# Fitting a helical minibinder to a PAS domain

How can a small helical protein cover a greasy surface while satisfying the polar groups around it? The target, a PAS domain-containing protein from Pseudomonadota, poses this problem with a nonpolar patch bordered by hydroxyls and charges.

Target sequence: MNNSKGIFFPMFKAPVQLSDLEYDVHKELFSYWDKIRGSKPMPSRTDFDPIDVPGLLTHISMVDIEPETGRYKYRLVGSETVTGVGEDYTGRYLDELPVMSGVIERYNWMLENKIPYLYRGQFIWSKKDYLDYCALNLPFSDDGVTVNIIMTGVVCFLSNHTERQYPRKR

The starting binder, 79 residues long: MSEEVREAVKAGKEFAKRARRGELSKEEIKRESKRLLKRLDRVLSKRKNGKVNAVILEIYKYTGEPERAVKFFRRIMKQ

Folding the sequences together gives this model.
């Protein structure tokens, strides 16, 4: 029995194995990330080529870690995430946003551990308007040691769905 | 400026919604996507915007132009 509709509790899962992933978007993105890193702990930015994953591009968000400050800054917010949060975060530092402390804590963990993690949570607009999501977070490193990009694949869903379309009415 | 951005994003999202629902002909998709992409590119030329980036990628989902989506995403990757 699945109770994930609005009452499923937030979950953090690391390390991530392919068998942990319920959604095709995540399976494809994780498999690609693992392939392009080869024997390295993490792939570099240049290892990623969007021509290899054209069907995933609207699901991807990217965050830069600014080298001099260590601050997280959105480079790209995927359309699945944009619908959920309702605001343009490009060019915004995460620490300037009101509900990002949990995200920042998990990103700090990833910078330390340098491996993917899976997170399940909720976007909530009101008592009656919410969206469950599952976020696969993938570290990138240009020097093999320091995480400098976090790529996230977001899937939004209702109970018992592998994927969910966003609400169509306003 | 933020009103211009908001309106352009809104127009792009409405296009994508209608395209996804099958409410637009191939010719309408071609005409409207070209108009919207030009508008969104103009907004981007003034300032980076991830919401605009996301809408452009979503529009390309419906135009049958995956090479353009890939080229656009490569630009995003380069900063």
């Amino acid at each position: 029995m699945n109770n994930s509709k609005g009452i499923f509790f937030p979950m953090f899962k690391a390390p991530v194995q392919l068998s942990d992933l319920e959604y095709d978007v995540h399976k494809e993105l994780f498999s690609y990330w693992d392939k392009i890193r080869g024997s390295k702990p993490m792939p570099s930015r240049t290892d990623f080529d969007p021509i290899d994953v054209p069907g995933l591009l609207t699901h991807i968000s990217m965050v830069d870690i600014e080298p001099e400050t260590g601050r997280y800054k959105y480079r790209l917010v995927g359309s699945e995430t944009v619908t959920g949060v309702g605001e343009d975060y490009t060019g915004r530092y995460l620490d300037e946003l009101p509900v990002m402390s949990g995200v920042i804590e998990r990103y700090n963990w990833m910078l330390e551990n340098k491996i993917p993690y899976l997170y399940r949570g909720q976007f909530i607009w009101s008592k009656k308007d919410y969206l469950d999501y599952c976020a696969l977070n993938l570290p990138f490193s240009d020097d093999g040691v320091t995480v400098n990009i976090i790529m996230t694949g977001v899937v939004c869903f209702l109970s018992n769905h592998t994927e969910r379309q966003y609400p169509r009415k306003r | 400026m933020s009103e211009e951005v908001r309106e352009a994003v809104k127009a792009g999202k409405e296009f994508a919604k209608r395209a996804r629902r099958g409410e637009l002909s191939k010719e309408e998709i071609k005409r409207e996507s070209k108009r919207l992409l030009k508008r969104l590119d103009r907004v981007l030329s003034k300032r980076k915007n991830g919401k605009v980036n996301a809408v452009i990628l979503e529009i390309y989902k419906y135009t049958g132009e995956p090479e353009r989506a890939v080229k656009f995403f490569r630009r995003i990757m380069k900063q």

Binder helix 4 lies across the patch, with V70, F73, I76 and M77 making nonpolar contacts and R74 forming a salt bridge to target D49. All structures and effects described here are computed predictions, not measurements. Each round mutates the parent sequence, the best design so far, and is compared with it.

## Helix 4 and its surroundings

Binder G50, in helix 3, grazes target L76, D88 and T90. What follows from G to L at position 50?

Result: Predicted binding is about the same, and the parent sequence stays. Leucine only brushes target Y74, R75, T90 and G91, probably too lightly to matter.

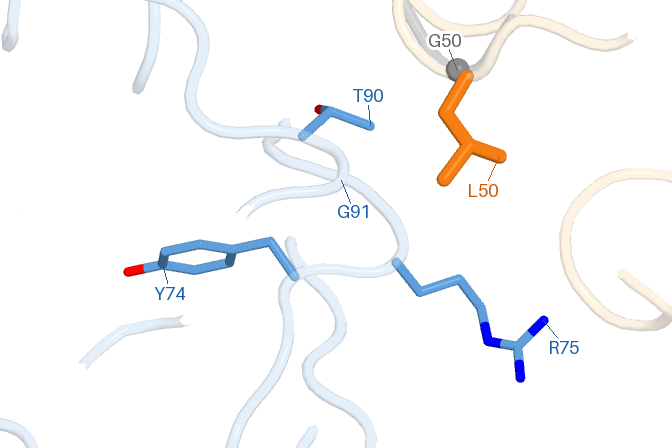
G to L at position 50 near target Y74, R75, T90 and G91, with the old side chain gray, the new one orange and target residues blue. Here and below, any dashes link polar atoms that lie close in one sampled model; only those that persist from model to model count as bonds in the text.

Binder F73 rests against target F48, P50, L57, I60, M62 and L76. How does F to S at position 73 fare?

Result: The binder is predicted to bind more weakly, and the mutation is dropped. No reliable pose emerges. A small polar side chain probably leaves this nonpolar pocket unfilled.

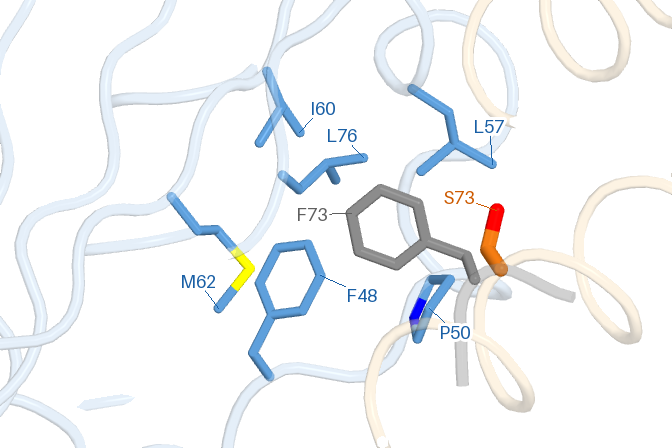
F to S at position 73, with target F48, P50, L57, I60, M62 and L76.

Binder I76 lies against target R75 and L76, with a backbone hydrogen bond to R75. What does I to D at position 76 do?

Result: This variant is also predicted to bind more weakly and is discarded. Its placement is uncertain. Despite the nearby arginine, a charge may be costly beside target L76.

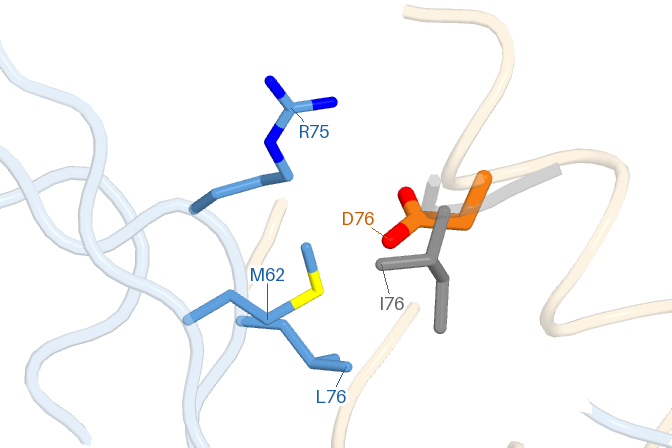
I to D at position 76, with target M62, R75 and L76.

Binder R21, in helix 1, has no lasting target contact. What about R to Q at position 21?

Result: Predicted binding hardly changes, so R21 stays. Glutamine makes no steady contact either, which likely explains the indifference.

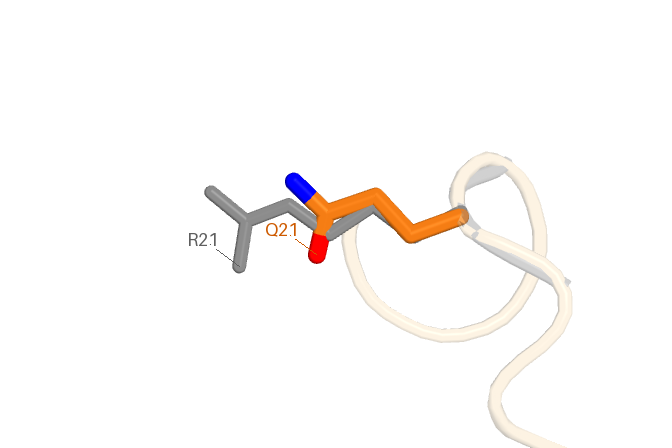
R to Q at position 21, with no target residue close enough to draw.

Back in the nonpolar pocket around target F48 and I60, how does the binder respond to F to Y at position 73?

Result: It is predicted to bind more weakly, so F73 remains. With no dependable pose, contacts offer no explanation, though this particular parent sequence may struggle to accommodate the hydroxyl.

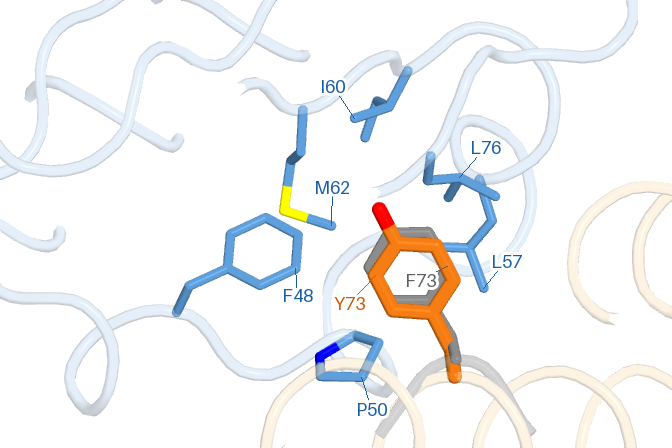
F to Y at position 73, with target F48, P50, L57, I60, M62 and L76.

## The surface around target P54 and T58

Binder K61, in helix 3, only skims target T58. What comes of K to V at position 61?

Result: The variant is predicted to bind more tightly and becomes the parent sequence. Valine settles against T58 and binder L57 meets target L57, while binder K51 stops packing against target D88. A compact nonpolar group plausibly lets helix 3 sit closer.

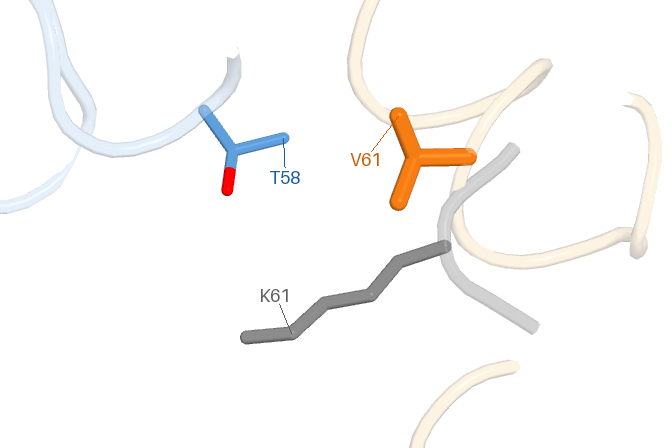
K to V at position 61, with target T58.

Binder P66 has no steady contact, while I76 lies on target R75 and L76. What happens with P to Y at position 66 plus I to L at position 76?

Result: The pair is predicted to bind far more tightly, and both are carried forward. Y66 covers target P54 and G55, whereas binder L76 only grazes the old partners. Binder K13 and Y62 gain hydrogen bonds to target T83 and T58, respectively, and binder M77 reaches target P50. Broader coverage may explain the gain, but neither mutation can be credited alone.

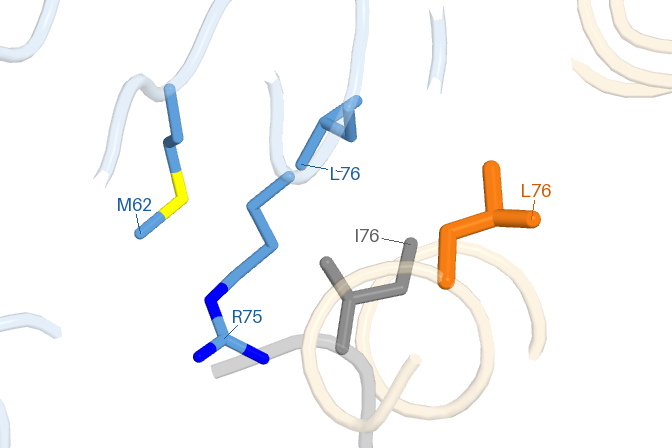
I to L at position 76, with target M62, R75 and L76.

Binder Y62 now leans on target T58 and hydrogen bonds to it. What is the effect of Y to F at position 62?

Result: The design is predicted to bind more weakly, so Y62 stays. Phenylalanine holds no steady contact. Binder A54 gains contact with target V82, but binder K13 and E58 lose their hydrogen bonds to target T83 and S79. The tyrosine hydroxyl probably helps position the helix.

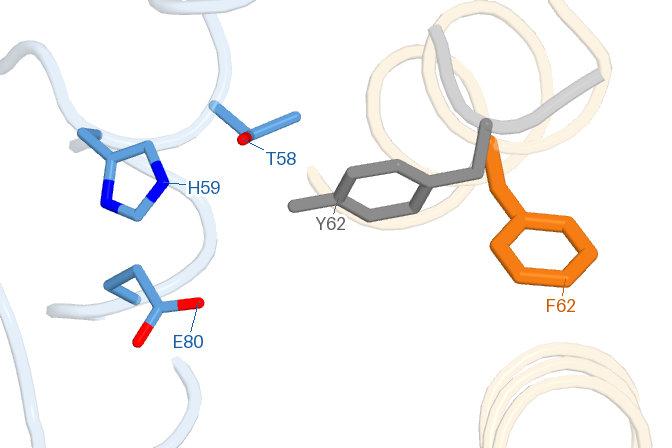
Y to F at position 62, with target T58, H59 and E80.

Binder Y66 covers target P54 and G55, and binder Q79 brushes target R75 and T90. How about Y to N at position 66 with Q to E at position 79?

Result: Together they are predicted to bind more weakly, and neither is kept. N66 touches only P54, and E79 has no steady partner. A polar group may suit the proline ring poorly, though either mutation could be responsible.

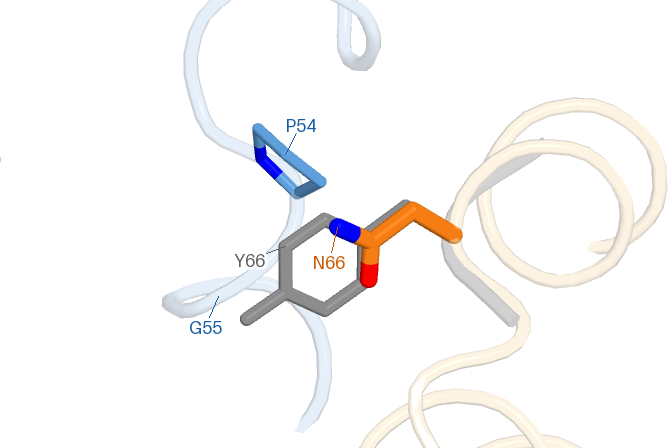
Y to N at position 66, with target P54 and G55.

## The pocket and the polar border

Binder F73 contacts target F48, P50, L57, I60 and L76, while binder L76 skims target R75 and L76. What of F to Y at position 73 with L to M at position 76?

Result: The combination is predicted to bind more weakly and is set aside. Y73 retains the packing and hydrogen bonds to the target I60 backbone, and M76 remains a light contact. Binder K13 loses its bond to target T83, but the contacts do not reveal which mutation matters.

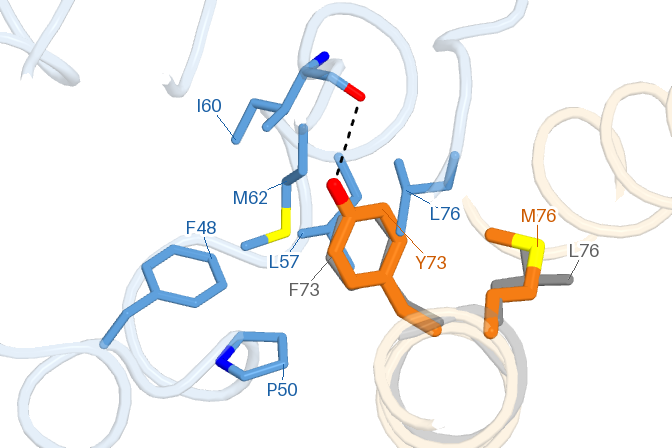
F to Y at position 73 and L to M at position 76, with target F48, P50, L57, I60, M62 and L76.

Binder E32 has no steady partner, while E58 rests on target T58 and S79 and hydrogen bonds to S79. What follows from E to Q at position 32 and E to D at position 58?

Result: Predicted binding is essentially unchanged, as is the parent sequence. Q32 stays clear of the target. D58 loses the packing but retains the hydrogen bond, suggesting that the extra length is dispensable.

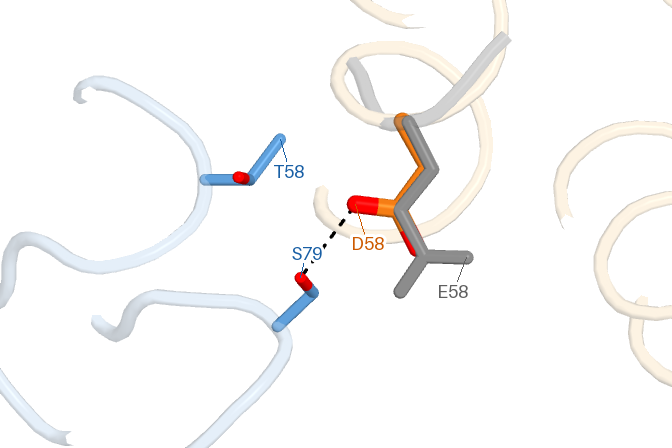
E to D at position 58, with target T58 and S79.

## Binder positions 61 to 69

With binder Y66 lying over target P54 and G55, what does Y to I at position 66 do?

Result: The variant is predicted to bind about as well, and Y66 stays. Isoleucine touches only P54, as asparagine does, so nonpolar cover for the proline may matter more than reaching G55.

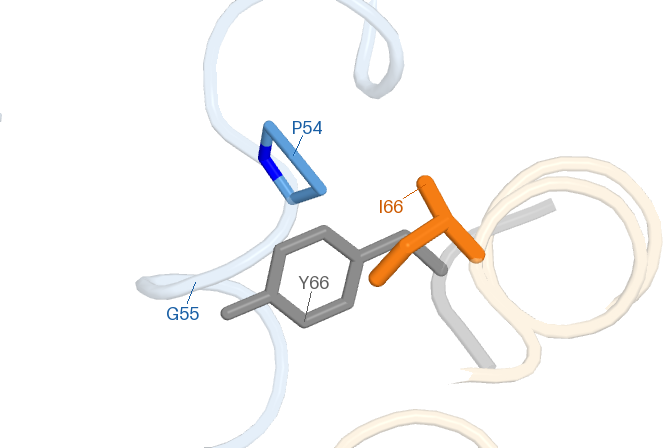
Y to I at position 66, with target P54 and G55.

Binder Y62 hydrogen bonds to target T58, and A69 grazes target L57. How do Y to H at position 62 and A to G at position 69 fare?

Result: This design is predicted to bind far more weakly and is dropped. H62 has no steady contact, G69 still grazes target L57, and the bond from binder K13 to target T83 disappears. Histidine may be too short, and glycine may loosen helix 4, but their shares cannot be separated.

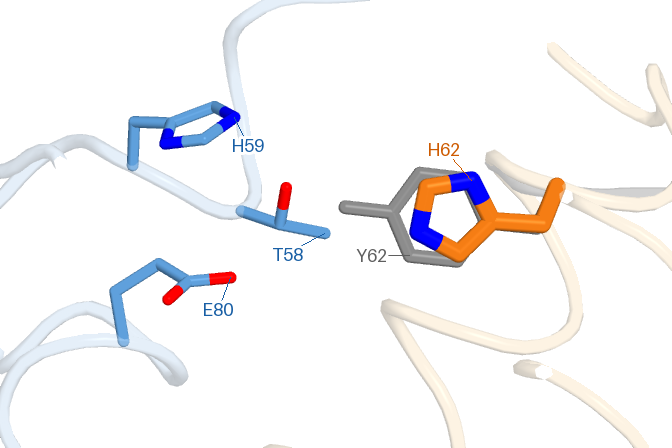
Y to H at position 62, with target T58, H59 and E80.

Binder V61 nestles against target G55 and T58. What comes of V to A at position 61?

Result: The binder is predicted to bind far more weakly, so valine stays. Alanine hardly reaches T58, and binder Y62, Y66 and F73 lose packing with target T58, P54 and F48, respectively. Valine seems to support the fit of both helices.

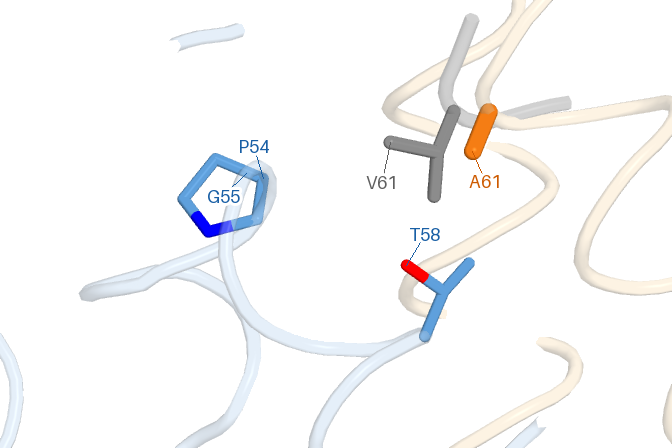
V to A at position 61, with target P54, G55 and T58.

At that same spot on target G55 and T58, what about V to M at position 61?

Result: Methionine too is predicted to bind far more weakly and is not kept. It touches target P54, G55 and T58, but binder Y62 loses its hold on T58 and Y66 leaves P54. The longer chain probably crowds out its neighbors.

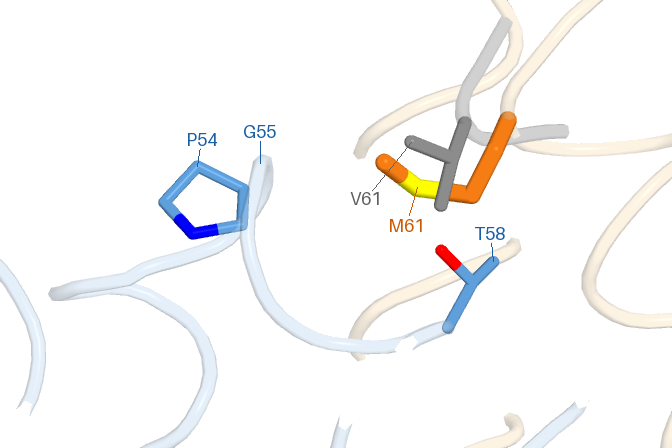
V to M at position 61, with target P54, G55 and T58.

## Near target S79 and I60

Binder A54, in helix 3, sits against target S79. What happens with A to S at position 54?

Result: The new design is predicted to bind more tightly and becomes the parent sequence. Serine makes side-chain and backbone hydrogen bonds to S79 and also contacts target V82. This apparently outweighs the loss of bonds from binder G50 to target D88 and from binder E58 to target S79.

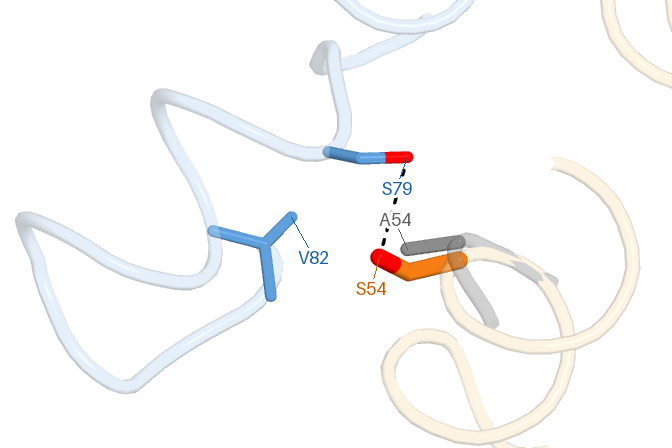
A to S at position 54, with target S79 and V82.

Binder F73 still contacts target F48, P50, L57, I60 and L76. In this parent sequence, what does F to Y at position 73 do?

Result: Predicted binding is about level, and F73 stays. Tyrosine hydrogen bonds to the target I60 backbone but gives up packing on F48 and I60, perhaps an even trade. Its effect evidently depends on the surrounding sequence.

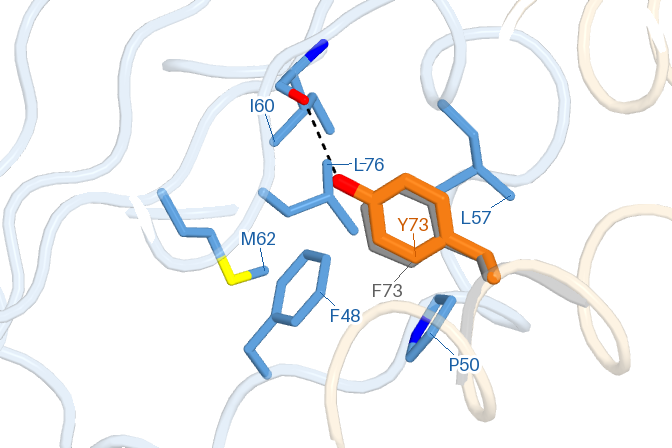
F to Y at position 73, with target F48, P50, L57, I60, M62 and L76.

## What this target wants

The best design carries S54, V61, Y66 and L76, and is predicted to bind far more tightly than the start, with a confidently modelled interface.

Final sequence: MSEEVREAVKAGKEFAKRARRGELSKEEIKRESKRLLKRLDRVLSKRKNGKVNSVILEIYVYTGEYERAVKFFRRLMKQ

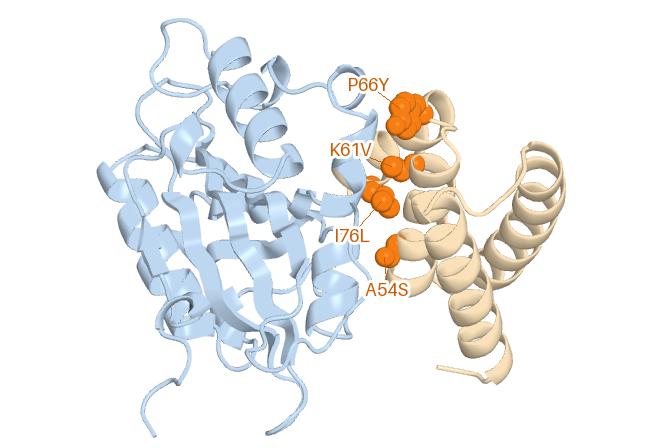
The final complex, with the target pale blue, the binder pale orange and side chains that differ from the start as orange spheres.

The predictions favor an aromatic ring at binder position 73, with phenylalanine the most dependable, flanked by nonpolar V70 and M77. At position 61 they favor valine against target G55 and T58. Tyrosine at 62 supplies a hydrogen bond to target T58, a small hydroxyl at 54 suits target S79, and tyrosine or isoleucine at 66 covers target P54. Around the border, the model pairs binder K13, R20 and R74 with target T83, E80 and D49, though no round tests these positions.

The predictions argue against serine at binder position 73, aspartate at 76, removing the hydroxyl at 62, and either shrinking or lengthening the side chain at 61.